A lysine on a loop of killer cell lectin-like receptor subfamily F member 1, from Rhinatrema bivittatum, marks the site bound in models of this nanobody (VHH). Nearby lie a histidine, tyrosines and a strand bearing aspartates.

Target sequence: MNWLQHKGKCYYFSNNTKRSWSGSREDCAERDSQLLVIQDQEEKDFINSQTQRGHHWIGLRIPSPASSWTWVDGSPLNRKLFSMSSSTAGDQCMAVYMHSFDPDSCSNVYNWICQKEAGNM

Starting nanobody: QVQLVETGGGLVQAGGSLRLSCAASGSTFYIDYMGWFRQAPGKEREFVATINWRTGKTYYADSVKGRFTISRDNGKNMVYLQMHSLKPEDTAIYYCAADVLDPSNPGVSEYYWGQGTQVTVSS

Folding the sequences together gives this model.
């Protein structure tokens, strides 16, 4: 229902429903999609323009302090887009809100963003 | 069911200050975010500032950073917008807003709006 097409990708923004990070990932999978993976600055800016109502989960997680931030699709983290920071807590996930990217406990409930490629015909 | 009431709007000269207040009442235990949006004549409603209720972290639109400060009164469900260095382009109806989790259906929330308060900044 809330799918937006932008530059070859489709984005689903949850409405009034909030879920944990893993619940959000599961919802994206049920929609034949995945949690958002941000690939460049233009996409980062577009997503920030869409998140004015509250935090949204994206597809980035750090499972332990000894790990690295990892996208759900295995894509490498672009360090020019995202400053690297170590986790001081256990399992943390990334949420976006108003140009801020905020790590939080993966069990907290937020809105979320799914992505898929704009349709093939 | 949350009701939001704004106060503190008015007419002020450029460079002046105003403080807006918003009181939330009703089923307020599950406020997730609370803050301010504004709408100028002929424009769409735009984000101004919010507070995440759990963390206390504040968020601002770029156009107001450094001039406006959002704050809250813990336990009274009040939020304030202190506005300094006001400009004619700040003229708008300012709406209090709250995003509130449904206590009977966790993971569902609803966004509530006040009636708005007019801020007019004369040159």
């Amino acid at each position: 229902m809330n799918w937006l097409q932008h530059k070859g990708k489709c984005y689903y923004f949850s409405n009034n429903t909030k879920r944990s990070w893993s619940g959000s990932r599961e919802d994206c999978a049920e929609r034949d999609s995945q949690l958002l993976v941000i690939q460049d600055q233009e996409e980062k800016d577009f997503i920030n323009s869409q998140t004015q109502r509250g935090h949204h989960w994206i597809g980035l997680r750090i499972p332990s302090p000894a790990s690295s931030w990892t996208w759900v699709d295995g894509s490498p983290l672009n360090r020019k887009l995202f400053s690297m920071s170590s986790s001081t807590a256990g399992d943390q996930c990334m949420a976006v809100y108003m140009h801020s990217f905020d790590p939080d406990s993966c069990s907290n409930v937020y809105n979320w963003i799914c992505q898929k490629e704009a349709g093939n015909m | 069911q949350v009701q939001l009431v704004e106060t503190g709007g008015g007419l002020v000269q450029a460079g002046g200050s105003l403080r807006l207040s918003c009181a939330a009442s009703g089923s307020t235990f599950y406020i997730d975010y609370m803050g301010w949006f504004r709408q100028a004549p002929g424009k769409e409603r735009e984000f101004v500032a919010t507070i995440n209720w759990r963390t206390g972290k504040t968020y601002y639109a770029d156009s107001v950073k450094g001039r406006f400060t959002i704050s809250r009164d813990n336990g009274k469900n009040m939020v304030y917008l202190q506005m300094h260095s006001l400009k004619p382009e700040d003229t708008a109806i300012y709406y209090c807003a709250a995003d509130v989790l449904d206590p009977s259906n966790p993971g569902v929330s609803e966004y509530y709006w006040g009636q708005g308060t007019q801020v007019t900044v004369s040159s």

All structures are computed, and every effect comes from comparing predicted interfaces, not from measurement. Numbering runs sequentially along each chain, without an antibody scheme.

That lysine, target K18, meets the binder's CDR1 and CDR3, while CDR2 faces target H55, Y97, D102 and D104. Each variant is built on the best design so far, initially the starting nanobody. Edits always refer to the binder.

## Variant 1

Change: N52→G/Y59→N, both in CDR2. Predicted hold on the target: far looser, with no reliable placement of the binder. N52 only grazes target H55 and Y110, but Y59 hydrogen-bonds to target H55 and D102 and rests against H55, Y97 and S100. Asparagine offers neither that reach nor that ring, a plausible cost, though the glycine may also contribute.

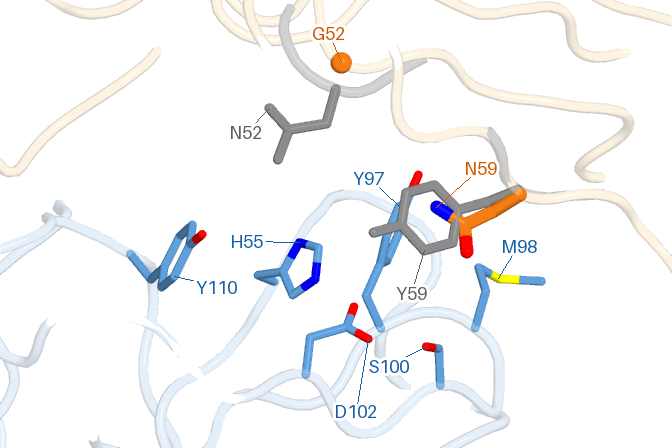
N52→G/Y59→N overlaid on the earlier pose near target H55, Y97, D102 and Y110, with old side chains gray, new ones orange and target residues blue. Only one of the repeated predictions is pictured each time, with dashes for its possible hydrogen bonds; the description keeps to bonds found in a majority of the models.

## Variant 2

Versus the best design so far, D99→G/G107→Y is predicted to bind far worse, and its docking is uncertain. Both CDR3 positions originally engage target K18, D99 by a salt bridge and G107 by a backbone-to-backbone hydrogen bond. Glycine removes the charge and tyrosine adds bulk; this variant alone cannot separate the effects.

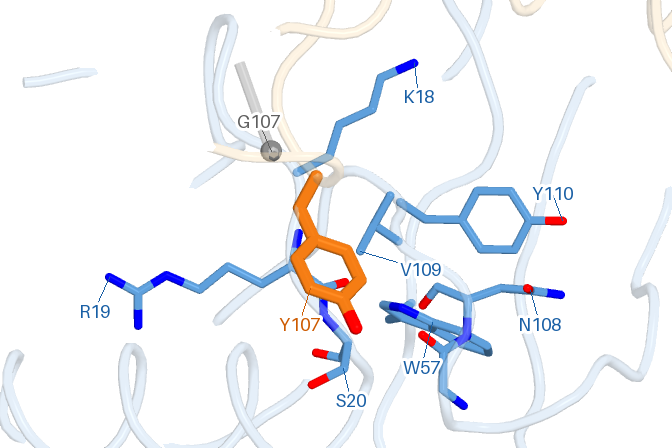
G107→Y overlaid on the earlier pose near target K18, N108, V109 and Y110.

## Variant 3

Should Y33→W/Y111→Q be adopted, the target is expected to be held much more weakly, in no dependable orientation. Y33 in CDR1 nestles against target G54, H55 and Y97, hydrogen-bonding to H55 and its backbone. Y111 in CDR3 lies against target R53. Tryptophan is larger and lacks the hydroxyl, while glutamine gives up the ring, so either could be responsible.

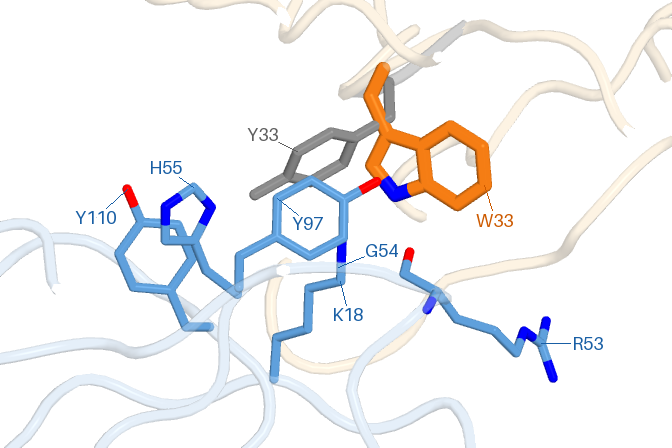
Y33→W overlaid on the earlier pose near target G54, H55 and Y97.

## Variant 4

S109→N/Y111→H on the target: a probable large impairment, with the modelled complex unresolved. In CDR3, S109 shares a backbone hydrogen bond with target N16, and Y111 covers target R53. Asparagine might disturb the loop, or histidine might give the arginine too small a surface.

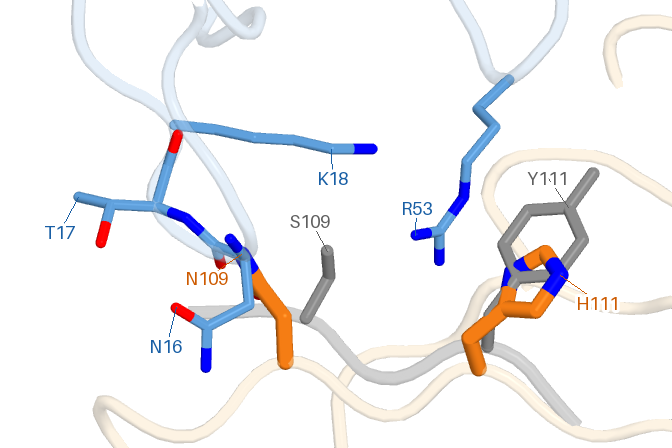
S109→N/Y111→H overlaid on the earlier pose near target N16 and R53.

## Variant 5

With R54→K/K57→R in place, predicted engagement is far worse than for the best design so far, and the binding geometry is doubtful. In CDR2, R54 pairs with target D104 and hydrogen-bonds to Y110, while K57 pairs with target D102 and hydrogen-bonds to S100. Both charges survive the swap, suggesting that length or shape matters at one or both positions.

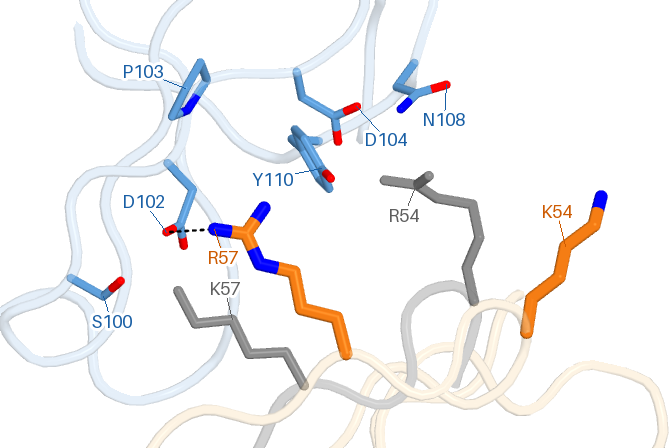
R54→K/K57→R with target S100, D102, D104 and Y110.

## Variant 6

Change: Y59→W/G107→Y. Modelled grip on the target: much looser, without a trustworthy docking. Tryptophan keeps an aromatic surface for target H55 and Y97 but lacks the hydroxyl with which Y59 can bond to H55 and D102. Tyrosine also replaces the glycine beside target K18, leaving the cause open here.

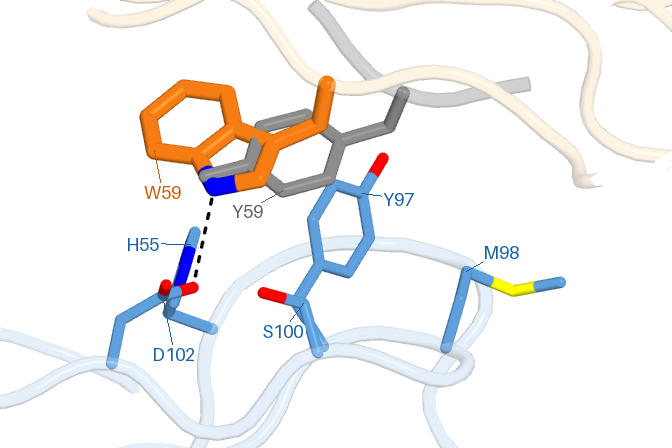
Y59→W with target H55, Y97, S100 and D102.

## Variant 7

Compared with the best design so far, K57→D is computed to bind far worse, finding no clear orientation. The lysine reaches target S100 and forms a salt bridge with D102. Aspartate is shorter and sets negative charge opposite negative charge, which probably turns attraction into repulsion.

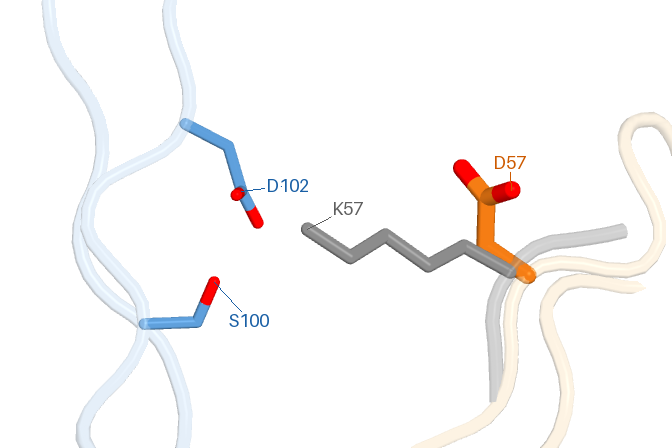
K57→D overlaid on the earlier pose near target S100 and D102.

## Variant 8

Should R54→Y be adopted, the predicted hold becomes far weaker and the binder's position uncertain. Arginine serves both target D104 and Y110. Tyrosine cannot form the salt bridge, and its rigid ring may be hard to accommodate.

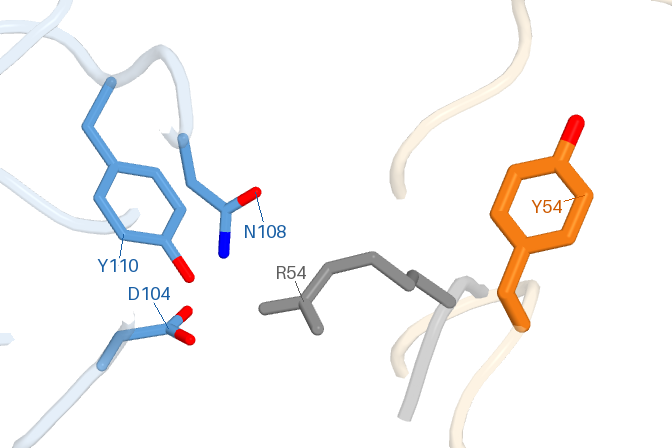
R54→Y overlaid on the earlier pose near target D104, N108 and Y110.

## Variant 9

G107→Y on the target: a probable improvement in the models. The backbone bond to target K18 survives, and the new ring settles against target V109, presumably burying nonpolar surface that glycine leaves uncovered. This points to D99→G and Y59→W as the likely liabilities in variants 2 and 6. G107→Y is carried forward.

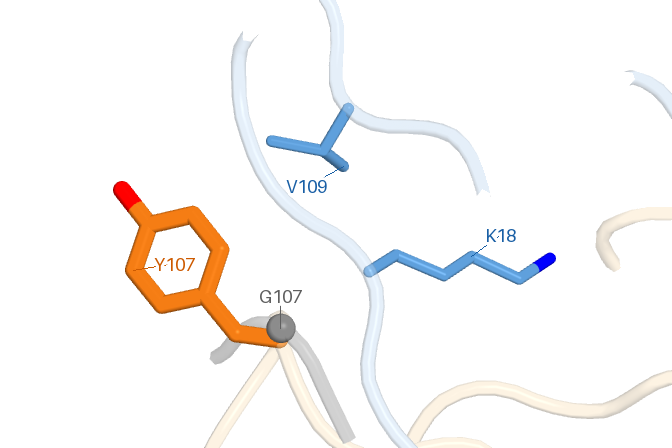
G107→Y with target K18 and V109.

## Variant 10

With T50→Y in place, the target is predicted to be engaged far less well, and no convincing complex emerges. T50 in CDR2 hydrogen-bonds to target Y97 in the starting design and sits against it in the best design so far. A large ring probably crowds this spot.

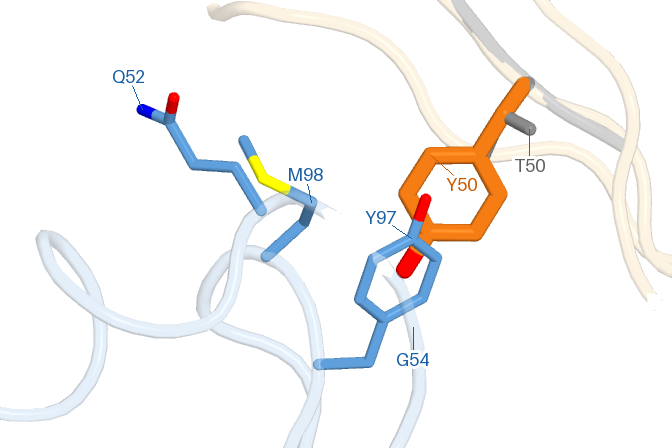
T50→Y overlaid on the earlier pose near target Q52, G54, Y97 and M98.

## Variant 11

Change: R54→P. Predicted hold on the target: looser. The arginine's links to target D104 and Y110 disappear, and proline finds no lasting partner. Binder Y59 also slips off target S100. As with tyrosine, the missing charge is a likely cause, though the contacts do not explain why proline costs less.

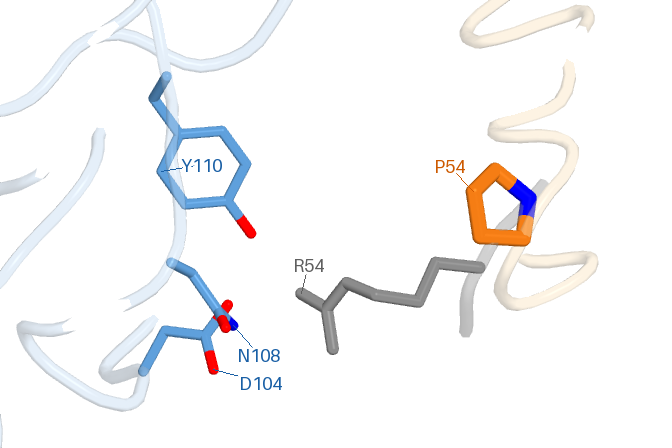
R54→P with target D104, N108 and Y110.

## Variant 12

Against the best design so far, D32→P/S109→K is expected to bind far worse, with its placement in doubt. Proline removes the salt bridge from D32 in CDR1 to target K18. Lysine puts a long, positive side chain where S109 meets target N16, close to K18. Either could upset this part of the interface.

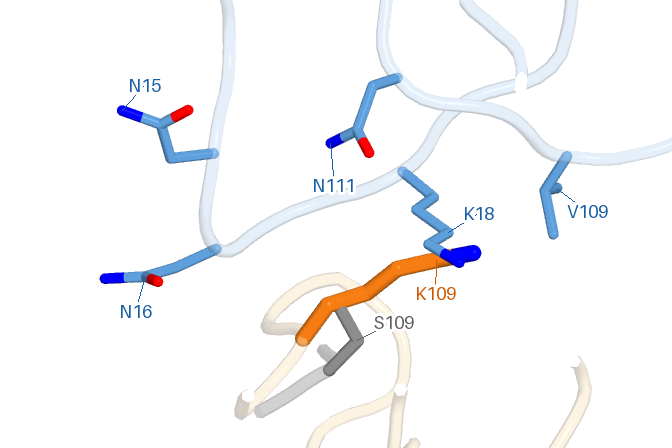
S109→K overlaid on the earlier pose near target N15, N16 and K18.

## Variant 13

Should Y111→P be adopted, the modelled hold is much weaker, and the binder has no settled position. Proline removes the aromatic face lying against target R53 and may bend CDR3. All replacements tried here give up the tyrosine ring, but only this one is tested alone.

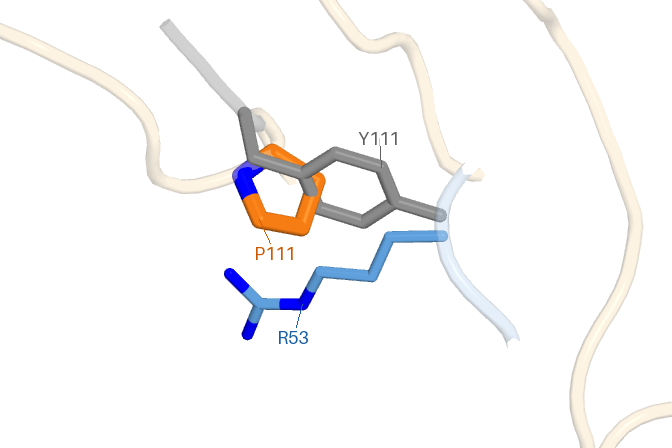
Y111→P overlaid on the earlier pose near target R53.

## Variant 14

N52→L on the target: a likely improvement in predicted binding. Like asparagine, leucine only brushes target H55 and Y110. Elsewhere, binder framework residue F47 gains contact with target Y97 while binder Y33 loses it. A less polar side chain may suit the neighbouring rings, but the contacts give no clear explanation. N52→L is kept alongside G107→Y.

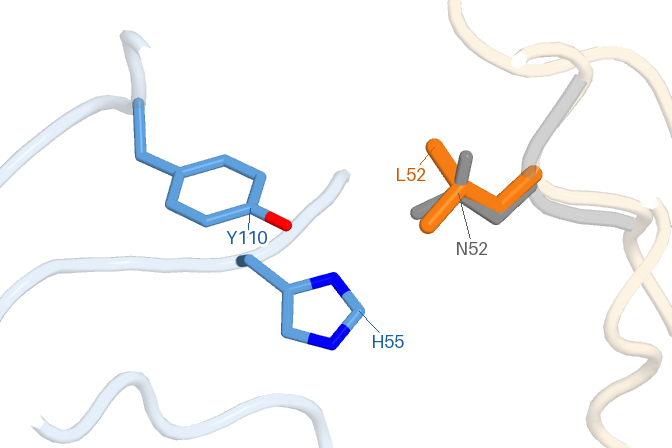
N52→L with target H55 and Y110.

## Variant 15

With Y33→I in place, computed engagement is worse than for the best design so far. Tyrosine fits against target G54 and H55 and hydrogen-bonds to the latter, whereas isoleucine merely skims target R53, G54 and Y97. Binder F47 leaves target Y97, and binder T50 trades packing there for a hydrogen bond. Losing the ring and hydroxyl probably outweighs that new bond.

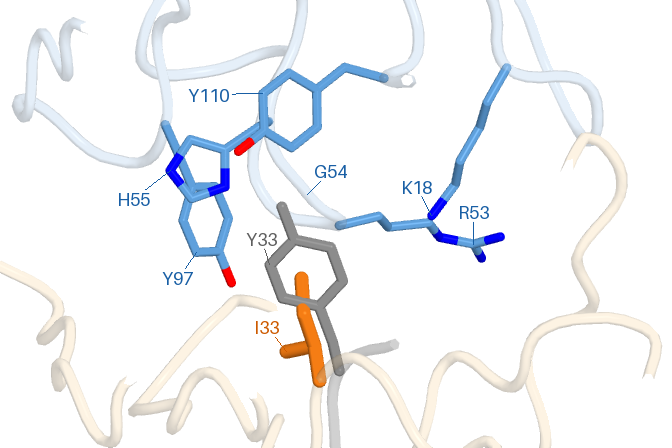
Y33→I with target R53, G54, H55 and Y97.

## Variant 16

Change: L52→H/Y107→P. Predicted hold on the target: tighter. Histidine makes solid contact with target H55 and Y110, which leucine only grazes. Proline keeps the backbone bond to target K18 and the contact with V109, and may stiffen CDR3.

Binder Y33 regains target Y97, binder P106 meets target T17, and binder S109 adds a hydrogen bond to the backbone of target N16. In the binder's framework, F37 loses target Q52 and F47 loses target Y97. Neither edit can be credited alone, and both are carried forward.

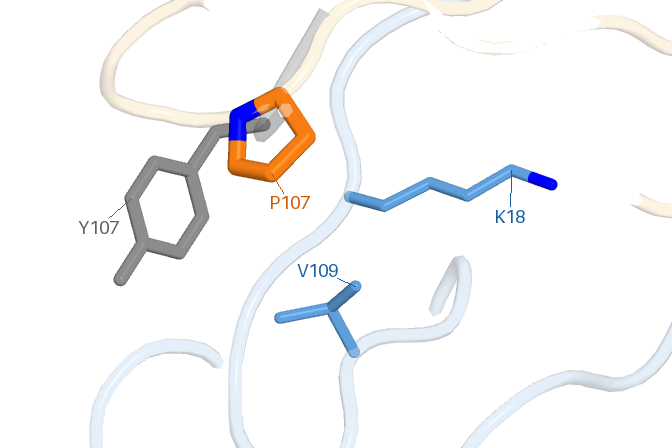
Y107→P with target K18 and V109.

## Variant 17

Versus the best design so far, L101→E is predicted to bind far worse, with no reliable docking. L101 in CDR3 lies against target K18. Glutamate might seem a natural partner, but binder D32 and D99 already pair with that lysine. Another acid may repel them while sacrificing nonpolar contact with the lysine's carbon chain.

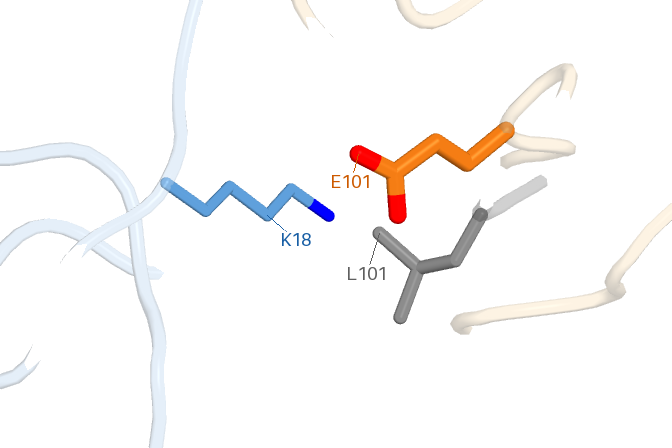
L101→E overlaid on the earlier pose near target K18.

## What the target wants

The best design overall is variant 16, which differs from the start by N52→H/G107→P. It is predicted to bind far better than the starting nanobody, with a confidently modelled interface.

Final nanobody: QVQLVETGGGLVQAGGSLRLSCAASGSTFYIDYMGWFRQAPGKEREFVATIHWRTGKTYYADSVKGRFTISRDNGKNMVYLQMHSLKPEDTAIYYCAADVLDPSNPPVSEYYWGQGTQVTVSS

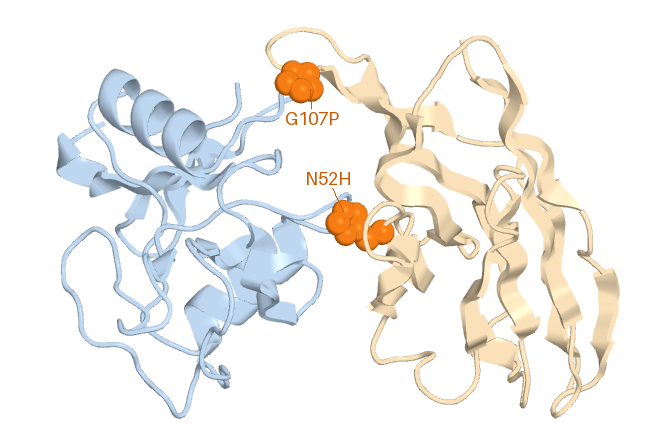
The whole final complex, with the target pale blue, the binder pale orange and side chains that differ from the start as orange spheres.

Around target K18, the predictions favor binder aspartates at 32 and 99 and leucine at 101, although the aspartates are only changed in paired edits. Binder position 107 does best with a side chain that covers target V109 while preserving the backbone bond to K18, as tyrosine and proline do. Binder S109 holds target N16.

Opposite target D104 and D102, the models favor binder R54 and K57. Around target H55 and Y97, they favor binder tyrosines at 33 and 59, which combine packing with hydrogen bonds. Binder Y111 suits target R53, and binder position 52 does well with leucine or, alongside P107, histidine.

The predictions argue against removing or reversing the CDR2 charges, swapping them with each other, or replacing the tyrosines at binder positions 33, 59 and 111. They also disfavor a bulky ring at binder position 50 and an extra acid at 101.